Interviewer: The target is a DUF4189 domain-containing protein from Gammaproteobacteria.

Target sequence: MQCLPDDPQYNQSAPPRPTGEWIKTWGAIAGSNATGESGAVVGKFSESEAREAALRLCAEGAAKDCKVNLVYRNQCAAVVSSKTDSFFQGAESEEIALDLAMTNCEKLGSPCSVIYSACTDPVFRKY

Starting binder sequence: MKKEELIKLLKKHPNKIEYIAMYLMQDSENYKEYAKEMKENIKKYVDAMTDEEAELALKQLKELI

The predicted pose of the binder on its target:
């Protein structure tokens, strides 16, 4: 339901009225060193909500030592791992996050593979 | 100046240009083409905005970065 404007400027060639706005979103990635279990979320509307949701997903199984490895906002993330190490990277695009994470992993000389990538994009909310 | 700050921030965050284009174009499906053109010449397109459009765009961009 659109509210009719109470604004006295409505009919005087006022600037365009936006029909909505972008709302920031948060993502988070949690993991367990003990079990290798993980949880990842995007699209949450606060940092604390994203952290808590990722931890809940990580802990759904047997893990008792889940911790948040990365939290990010209005951007993308990637996880690249070797057999012994994991690299968590936020960046403005998935490509950049993956490239940075892979480059860092490959410095160690071991084979690396992509485990996860995602973006947490702003959500457009119409008024 | 609002336009100079907007130009600076759009150059630092080119991945946010499409969001700003959609915000400014409202219901137009042309926002993707506008965003592509703006990404190629940010100053030209910000200079062409009204002061009110630039102020609204800057406020939204600050929320997204």
């Amino acid at each position: 339901m659109q509210c009719l404007p109470d604004d006295p400027q409505y009919n005087q060639s006022a600037p365009p009225r936006p029909t909505g706005e972008w709302i920031k979103t948060w993502g988070a990635i949690a993991g367990s060193n003990a079990t290798g279990e993980s949880g990842a979320v995007v699209g949450k509307f606060s940092e604390s909500e994203a952290r808590e949701a990722a931890l809940r997903l990580c802990a759904e199984g047997a893990a008792k030592d889940c911790k948040v490895n990365l939290v990010y906002r209005n951007q993308c993330a990637a996880v690249v791992s070797s057999k012994t190490d994991s690299f968590f990277q936020g960046a403005e695009s998935e490509e950049i996050a993956l490239d940075l994470a892979m480059t860092n992993c490959e410095k160690l000389g071991s084979p690396c593979s992509v485990i996860y990538s995602a973006c947490t994009d702003p959500v457009f909310r119409k008024y | 100046m609002k336009k100079e700050e907007l130009i600076k921030l759009l150059k630092k965050h080119p991945n946010k240009i499409e969001y700003i284009a959609m915000y400014l174009m409202q219901d137009s499906e042309n926002y993707k083409e506008y965003a592509k053109e703006m990404k190629e010449n940010i100053k030209k397109y910000v200079d062409a905005m009204t002061d009110e459009e630039a102020e609204l765009a800057l406020k939204q961009l600050k929320e997204l970065i």

Designer: All structures and binding effects described here are computed predictions, not measurements.

Interviewer: The first trial swaps Y to R at position 19 of the binder. Is this variant worse at binding than the starting design?

Designer: Yes, it is predicted to be far worse. Y19, in helix 2, rests against the target's W22 and P122, and its backbone hydrogen-bonds to W22. With arginine, no reliable binding arrangement emerges. A flexible, charged chain probably cannot replace an aromatic face against those rings. The starting design remains the running best.

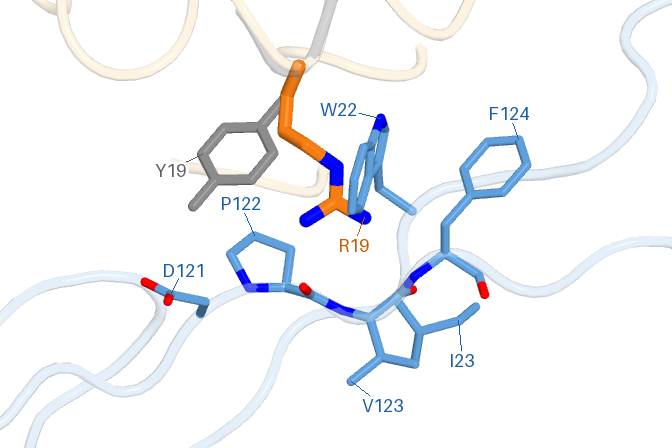
Y to R at position 19, overlaid on the earlier pose near target W22, P122 and F124, with the old side chain gray, the new one orange and target residues blue. These views use one predicted model apiece and draw its polar contacts as dashes; only those that persist from model to model count as bonds in the text.

Interviewer: With L to I at position 64, is binding tightened or loosened?

Designer: Tightened, going by the prediction. This helix 5 residue keeps leucine's contacts with the target's W22 and P122 and adds a hydrogen bond from its backbone to target N74. Elsewhere, binder D27 gains a salt bridge with target K126. Branching nearer the backbone may seat the helix better. This becomes the running best.

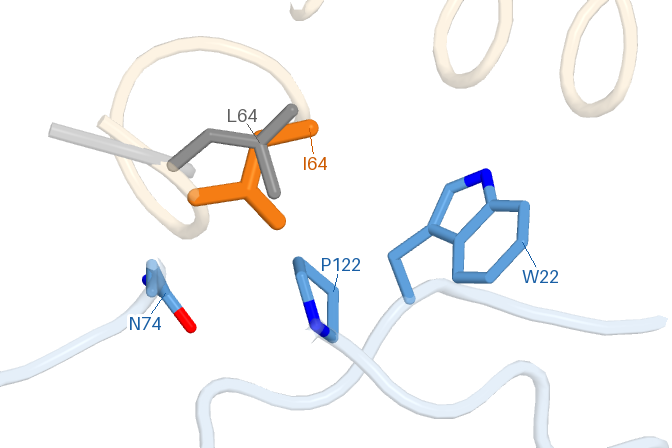
L to I at position 64, with target W22, N74 and P122.

Interviewer: Can you tell me whether E to N at position 53 damages the interface?

Designer: Yes, predicted binding suffers badly. E53, in helix 5, touches the target's P15, while the asparagine variant has no dependable placement. Shortening the side chain and removing its charge may both matter, but that contact hardly explains so large a loss. The swap is dropped.

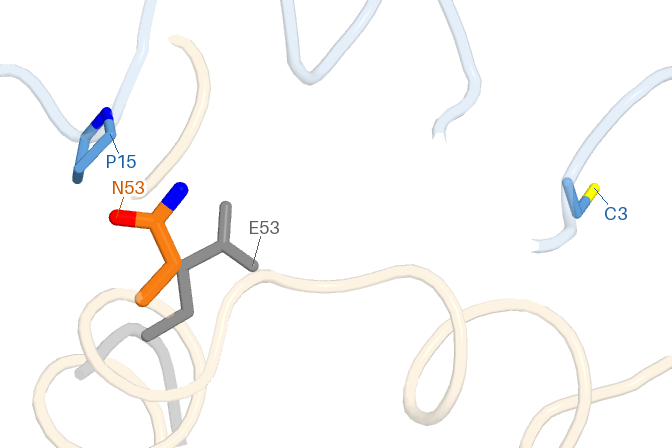
E to N at position 53, with target C3 and P15.

Interviewer: Is the variant with L to I at position 56 worse than the running best?

Designer: Yes, much worse in the model. L56, in helix 5, lies against the target's P18, whereas isoleucine only grazes target P16 and the binder moves. Binder N15 gains a hydrogen bond and K16 a salt bridge, both with target E92, without making up the loss. Leucine's shape seems to suit that proline, and it stays.

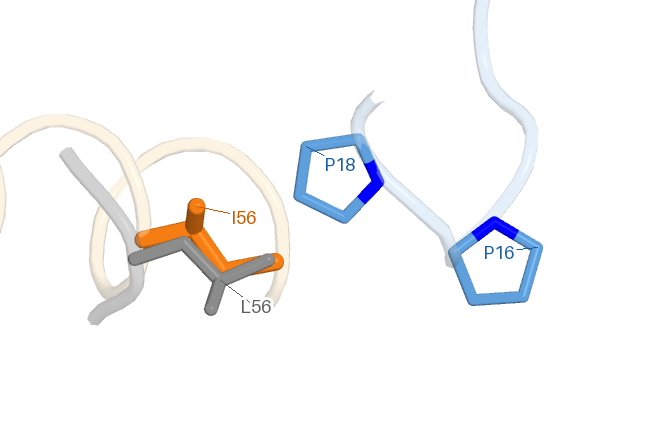
L to I at position 56, with target P16 and P18.

Interviewer: Does Y to R at position 45 tighten or loosen binding?

Designer: It is predicted to loosen it. Y45, in helix 4, contacts the target's P5, but arginine finds no lasting partner and the binder repositions. Binder Y19 loses its backbone hydrogen bond to target W22 and picks up target D121. Binder M22 leaves target F124, and binder K16 trades its bond to the backbone of target N74 for one to the side chain. The tyrosine may help orient the binder, and it is retained.

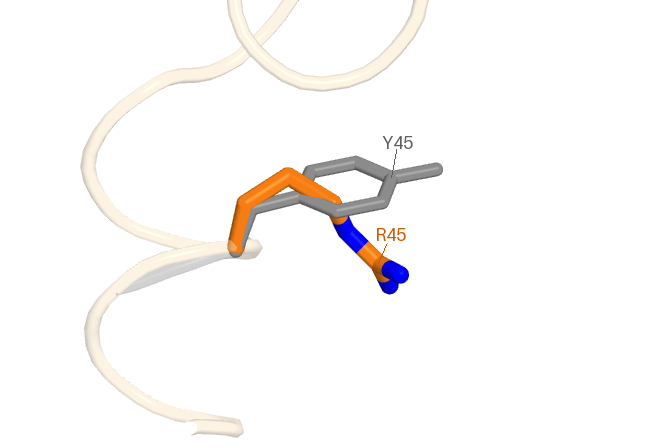
Y to R at position 45, with the old binder overlaid on the new pose and no target residue near enough to draw.

Interviewer: Would H to L at position 13 harm the interface?

Designer: Yes, the expected harm is severe. H13, in a binder loop, hydrogen-bonds to the target's E92. Leucine cannot do that, and the complex becomes uncertain. A greasy side chain may be unwelcome beside this acid, so histidine stays.

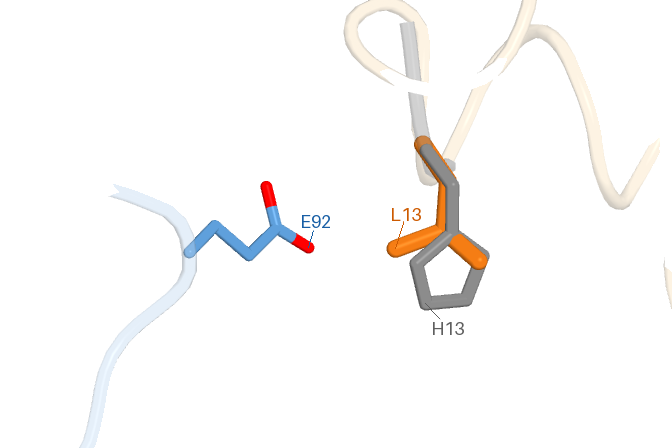
H to L at position 13, overlaid on the earlier pose beside target E92.

Interviewer: Is Y to Q at position 19 worse than the running best?

Designer: Yes, far worse by prediction. Tyrosine's contacts with the target's W22 and P122 give way to a complex with no trustworthy arrangement. Glutamine is neutral, so arginine's charge is unlikely to be the whole explanation at this position. Both lack the aromatic ring, which stays.

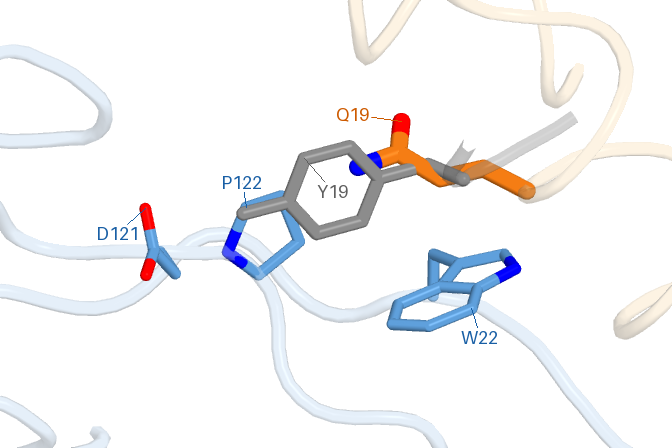
Y to Q at position 19, with target W22, D121 and P122.

Interviewer: With I to V at position 64, is binding tighter or looser?

Designer: Tighter, as modelled. Valine preserves the contacts with the target's W22 and P122 and the backbone bond to N74. Next door, binder E63 now touches target I23 and hydrogen-bonds to the backbone of K24, perhaps because the smaller valine lets the helix settle closer. Binder H13 and D27 lose their links to target E92 and K126, so neither link appears essential. This is the new running best.

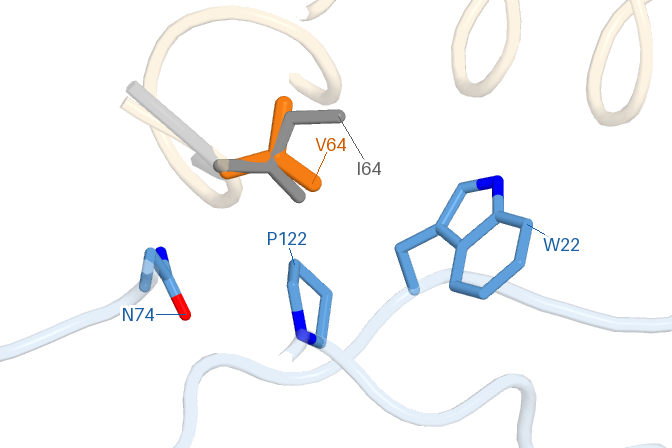
I to V at position 64, with target W22, N74 and P122.

Interviewer: Can you say whether Q to A at position 60 damages the interface?

Designer: Yes, computed binding suffers greatly. Q60, in helix 5, lies along the target's E21 and W22 and hydrogen-bonds to the backbone of W22. Alanine has neither the reach nor the polar group for this, and the model cannot place the variant with any certainty. Glutamine is kept.

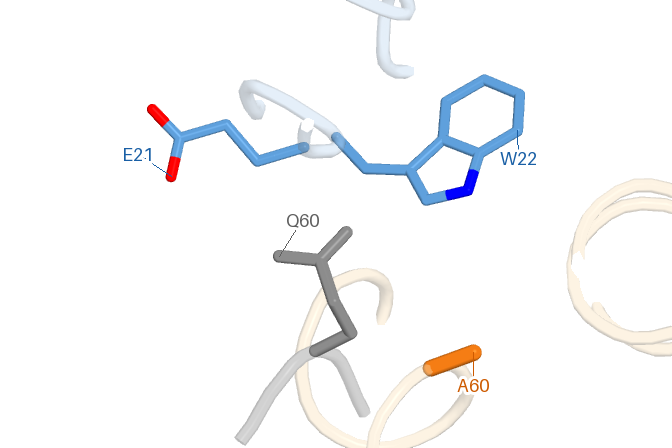
Q to A at position 60, with target E21 and W22.

Interviewer: Is the variant with V to Q at position 64 worse than the running best?

Designer: Yes, it is expected to be much worse. Valine fits against the target's W22 and P122 while its backbone bonds to N74, but glutamine yields no convincing complex. A longer, polar side chain probably suits this nonpolar spot poorly. Valine remains.

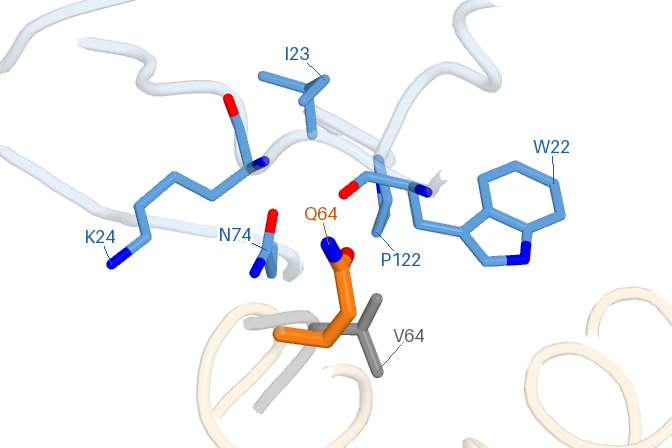
V to Q at position 64, overlaid on the earlier pose near target W22, N74 and P122.

Interviewer: With E to M at position 63, is binding tightened or loosened?

Designer: Loosened, the prediction says. Like glutamate, methionine here in helix 5 touches the target's I23 and K24 and keeps a backbone bond to N74. It loses the salt bridge with K24 and the hydrogen bond to that residue's backbone. Those polar links apparently add something that surface contact cannot, so E63 stays.

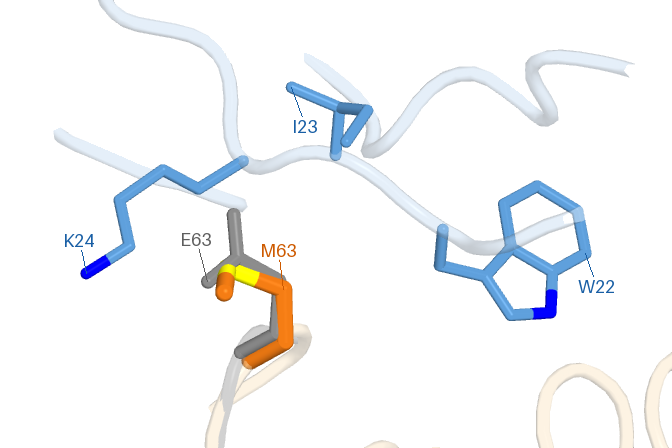
E to M at position 63, with target W22, I23 and K24.

Interviewer: Does M to F at position 22 of the binder damage the interface?

Designer: No, it is predicted to benefit binding. Before and after the swap, this helix 2 residue touches the target's W22 and F124. With the partners unchanged, the reason is an inference: a rigid ring may fit those aromatic strand residues more snugly than flexible methionine. The swap joins V64 in the running best.

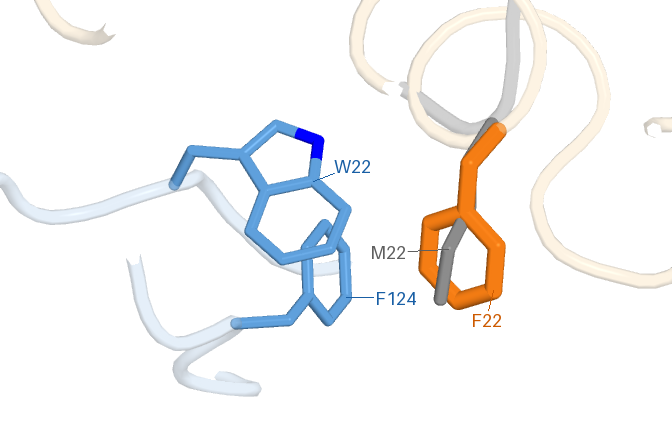
M to F at binder position 22, with target W22 and F124.

Interviewer: Is V to M at position 64 worse than the running best?

Designer: Yes, far worse in the model. Methionine still reaches the target's W22 and P122, but the backbone bond to N74 disappears. Binder E63 loses target I23 and its bond to the K24 backbone, and binder Y23 loses target E21. Binder N15 does gain a bond to the backbone of target E92. Being nonpolar seems insufficient here, since the series favors compact side chains branched near the backbone. Valine stays.

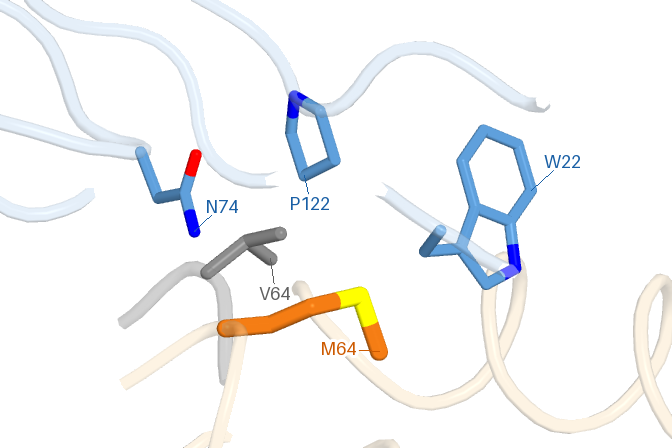
V to M at position 64, with target W22, N74 and P122.

Interviewer: Does Q to M at position 60 tighten or loosen binding?

Designer: It loosens predicted binding sharply, leaving the binder's placement unresolved. Methionine is roughly glutamine's size and could in principle cover the target's E21 and W22, but it cannot replace the amide's hydrogen bond to the W22 backbone. Together with the alanine result, this points to that bond as the important feature. Q60 is retained.

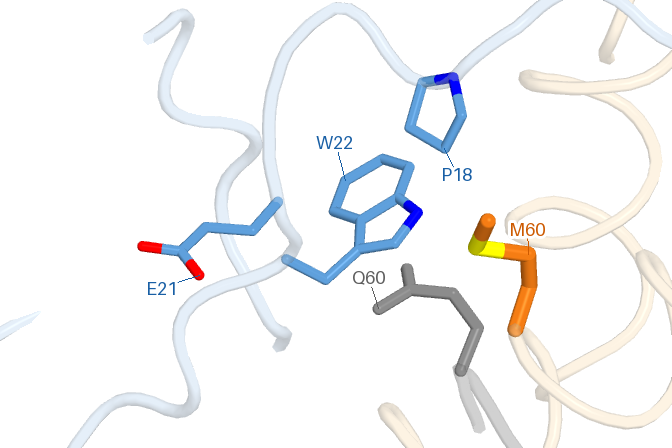
Q to M at position 60, with target P18, E21 and W22.

Interviewer: Can you tell me whether N to E at position 15 hurts the interface?

Designer: Yes, modelled binding suffers heavily. N15, in helix 2, sits against the target's E92, and the glutamate variant has no credible docking position. Repulsion between neighboring negative charges is a plausible cause. Asparagine stays.

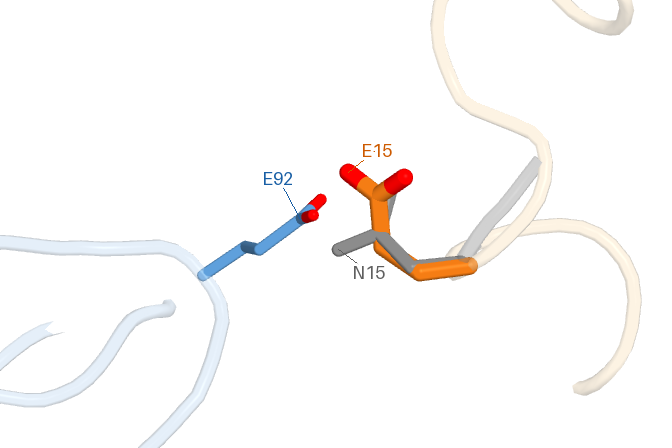
N to E at position 15, overlaid on the earlier pose beside target E92.

Interviewer: Is the variant with E to D at position 63 worse than the running best?

Designer: Yes, it is predicted to be far worse. Aspartate keeps the salt bridge with the target's K24 and the backbone bond to N74. However, it no longer lies along I23 and K24 or bonds to the K24 backbone, and the binder is displaced. Methionine offers length without charge and aspartate charge without length, so the position seems to need both. The swap is dropped.

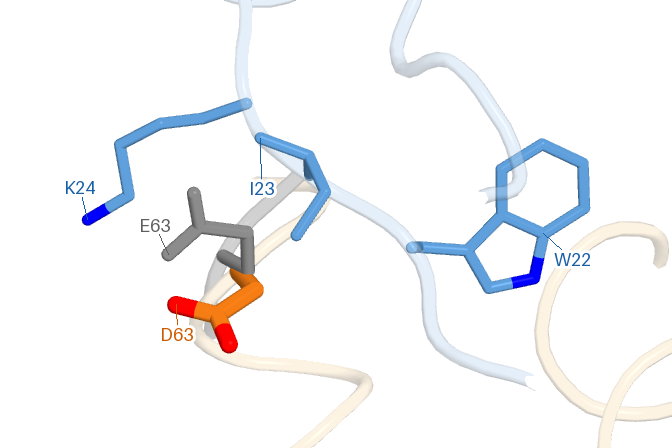
E to D at position 63, with target W22, I23 and K24.

Interviewer: Which design is best overall?

Designer: The one carrying M to F at position 22 and L to V at position 64, reached by way of isoleucine. Its predicted binding is far better than the starting design's, and its interface is modelled with confidence.

Final binder sequence: MKKEELIKLLKKHPNKIEYIAFYLMQDSENYKEYAKEMKENIKKYVDAMTDEEAELALKQLKEVI

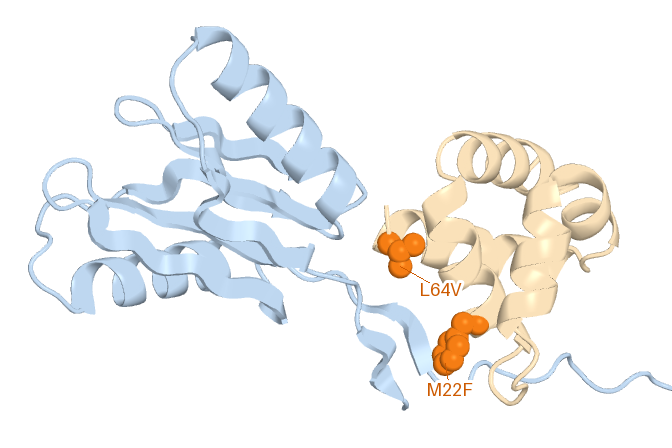
The whole final complex, with the target pale blue, the binder pale orange and side chains that differ from the start as orange spheres.

Interviewer: What does this target want from a binder?

Designer: The predictions favor a close, nonpolar fit around the target's W22, P122 and F124, supplied by aromatic rings at binder positions 19 and 22 and a compact valine at 64. Beside these, they favor glutamine at binder position 60 to bond with the target's W22 backbone, and glutamate at 63, with the length and charge to engage target I23 and K24. Toward the edges, they favor keeping binder L56 against target P18, along with binder H13, Y45 and E53.

They disfavor flexible polar replacements for the ring at binder position 19, long side chains at 64, losing the amide at 60, shortening or neutralizing 63, and an acid at 15 facing target E92. Even a conservative swap needs to suit its site: leucine to isoleucine improves predicted binding at position 64 and greatly weakens it at 56.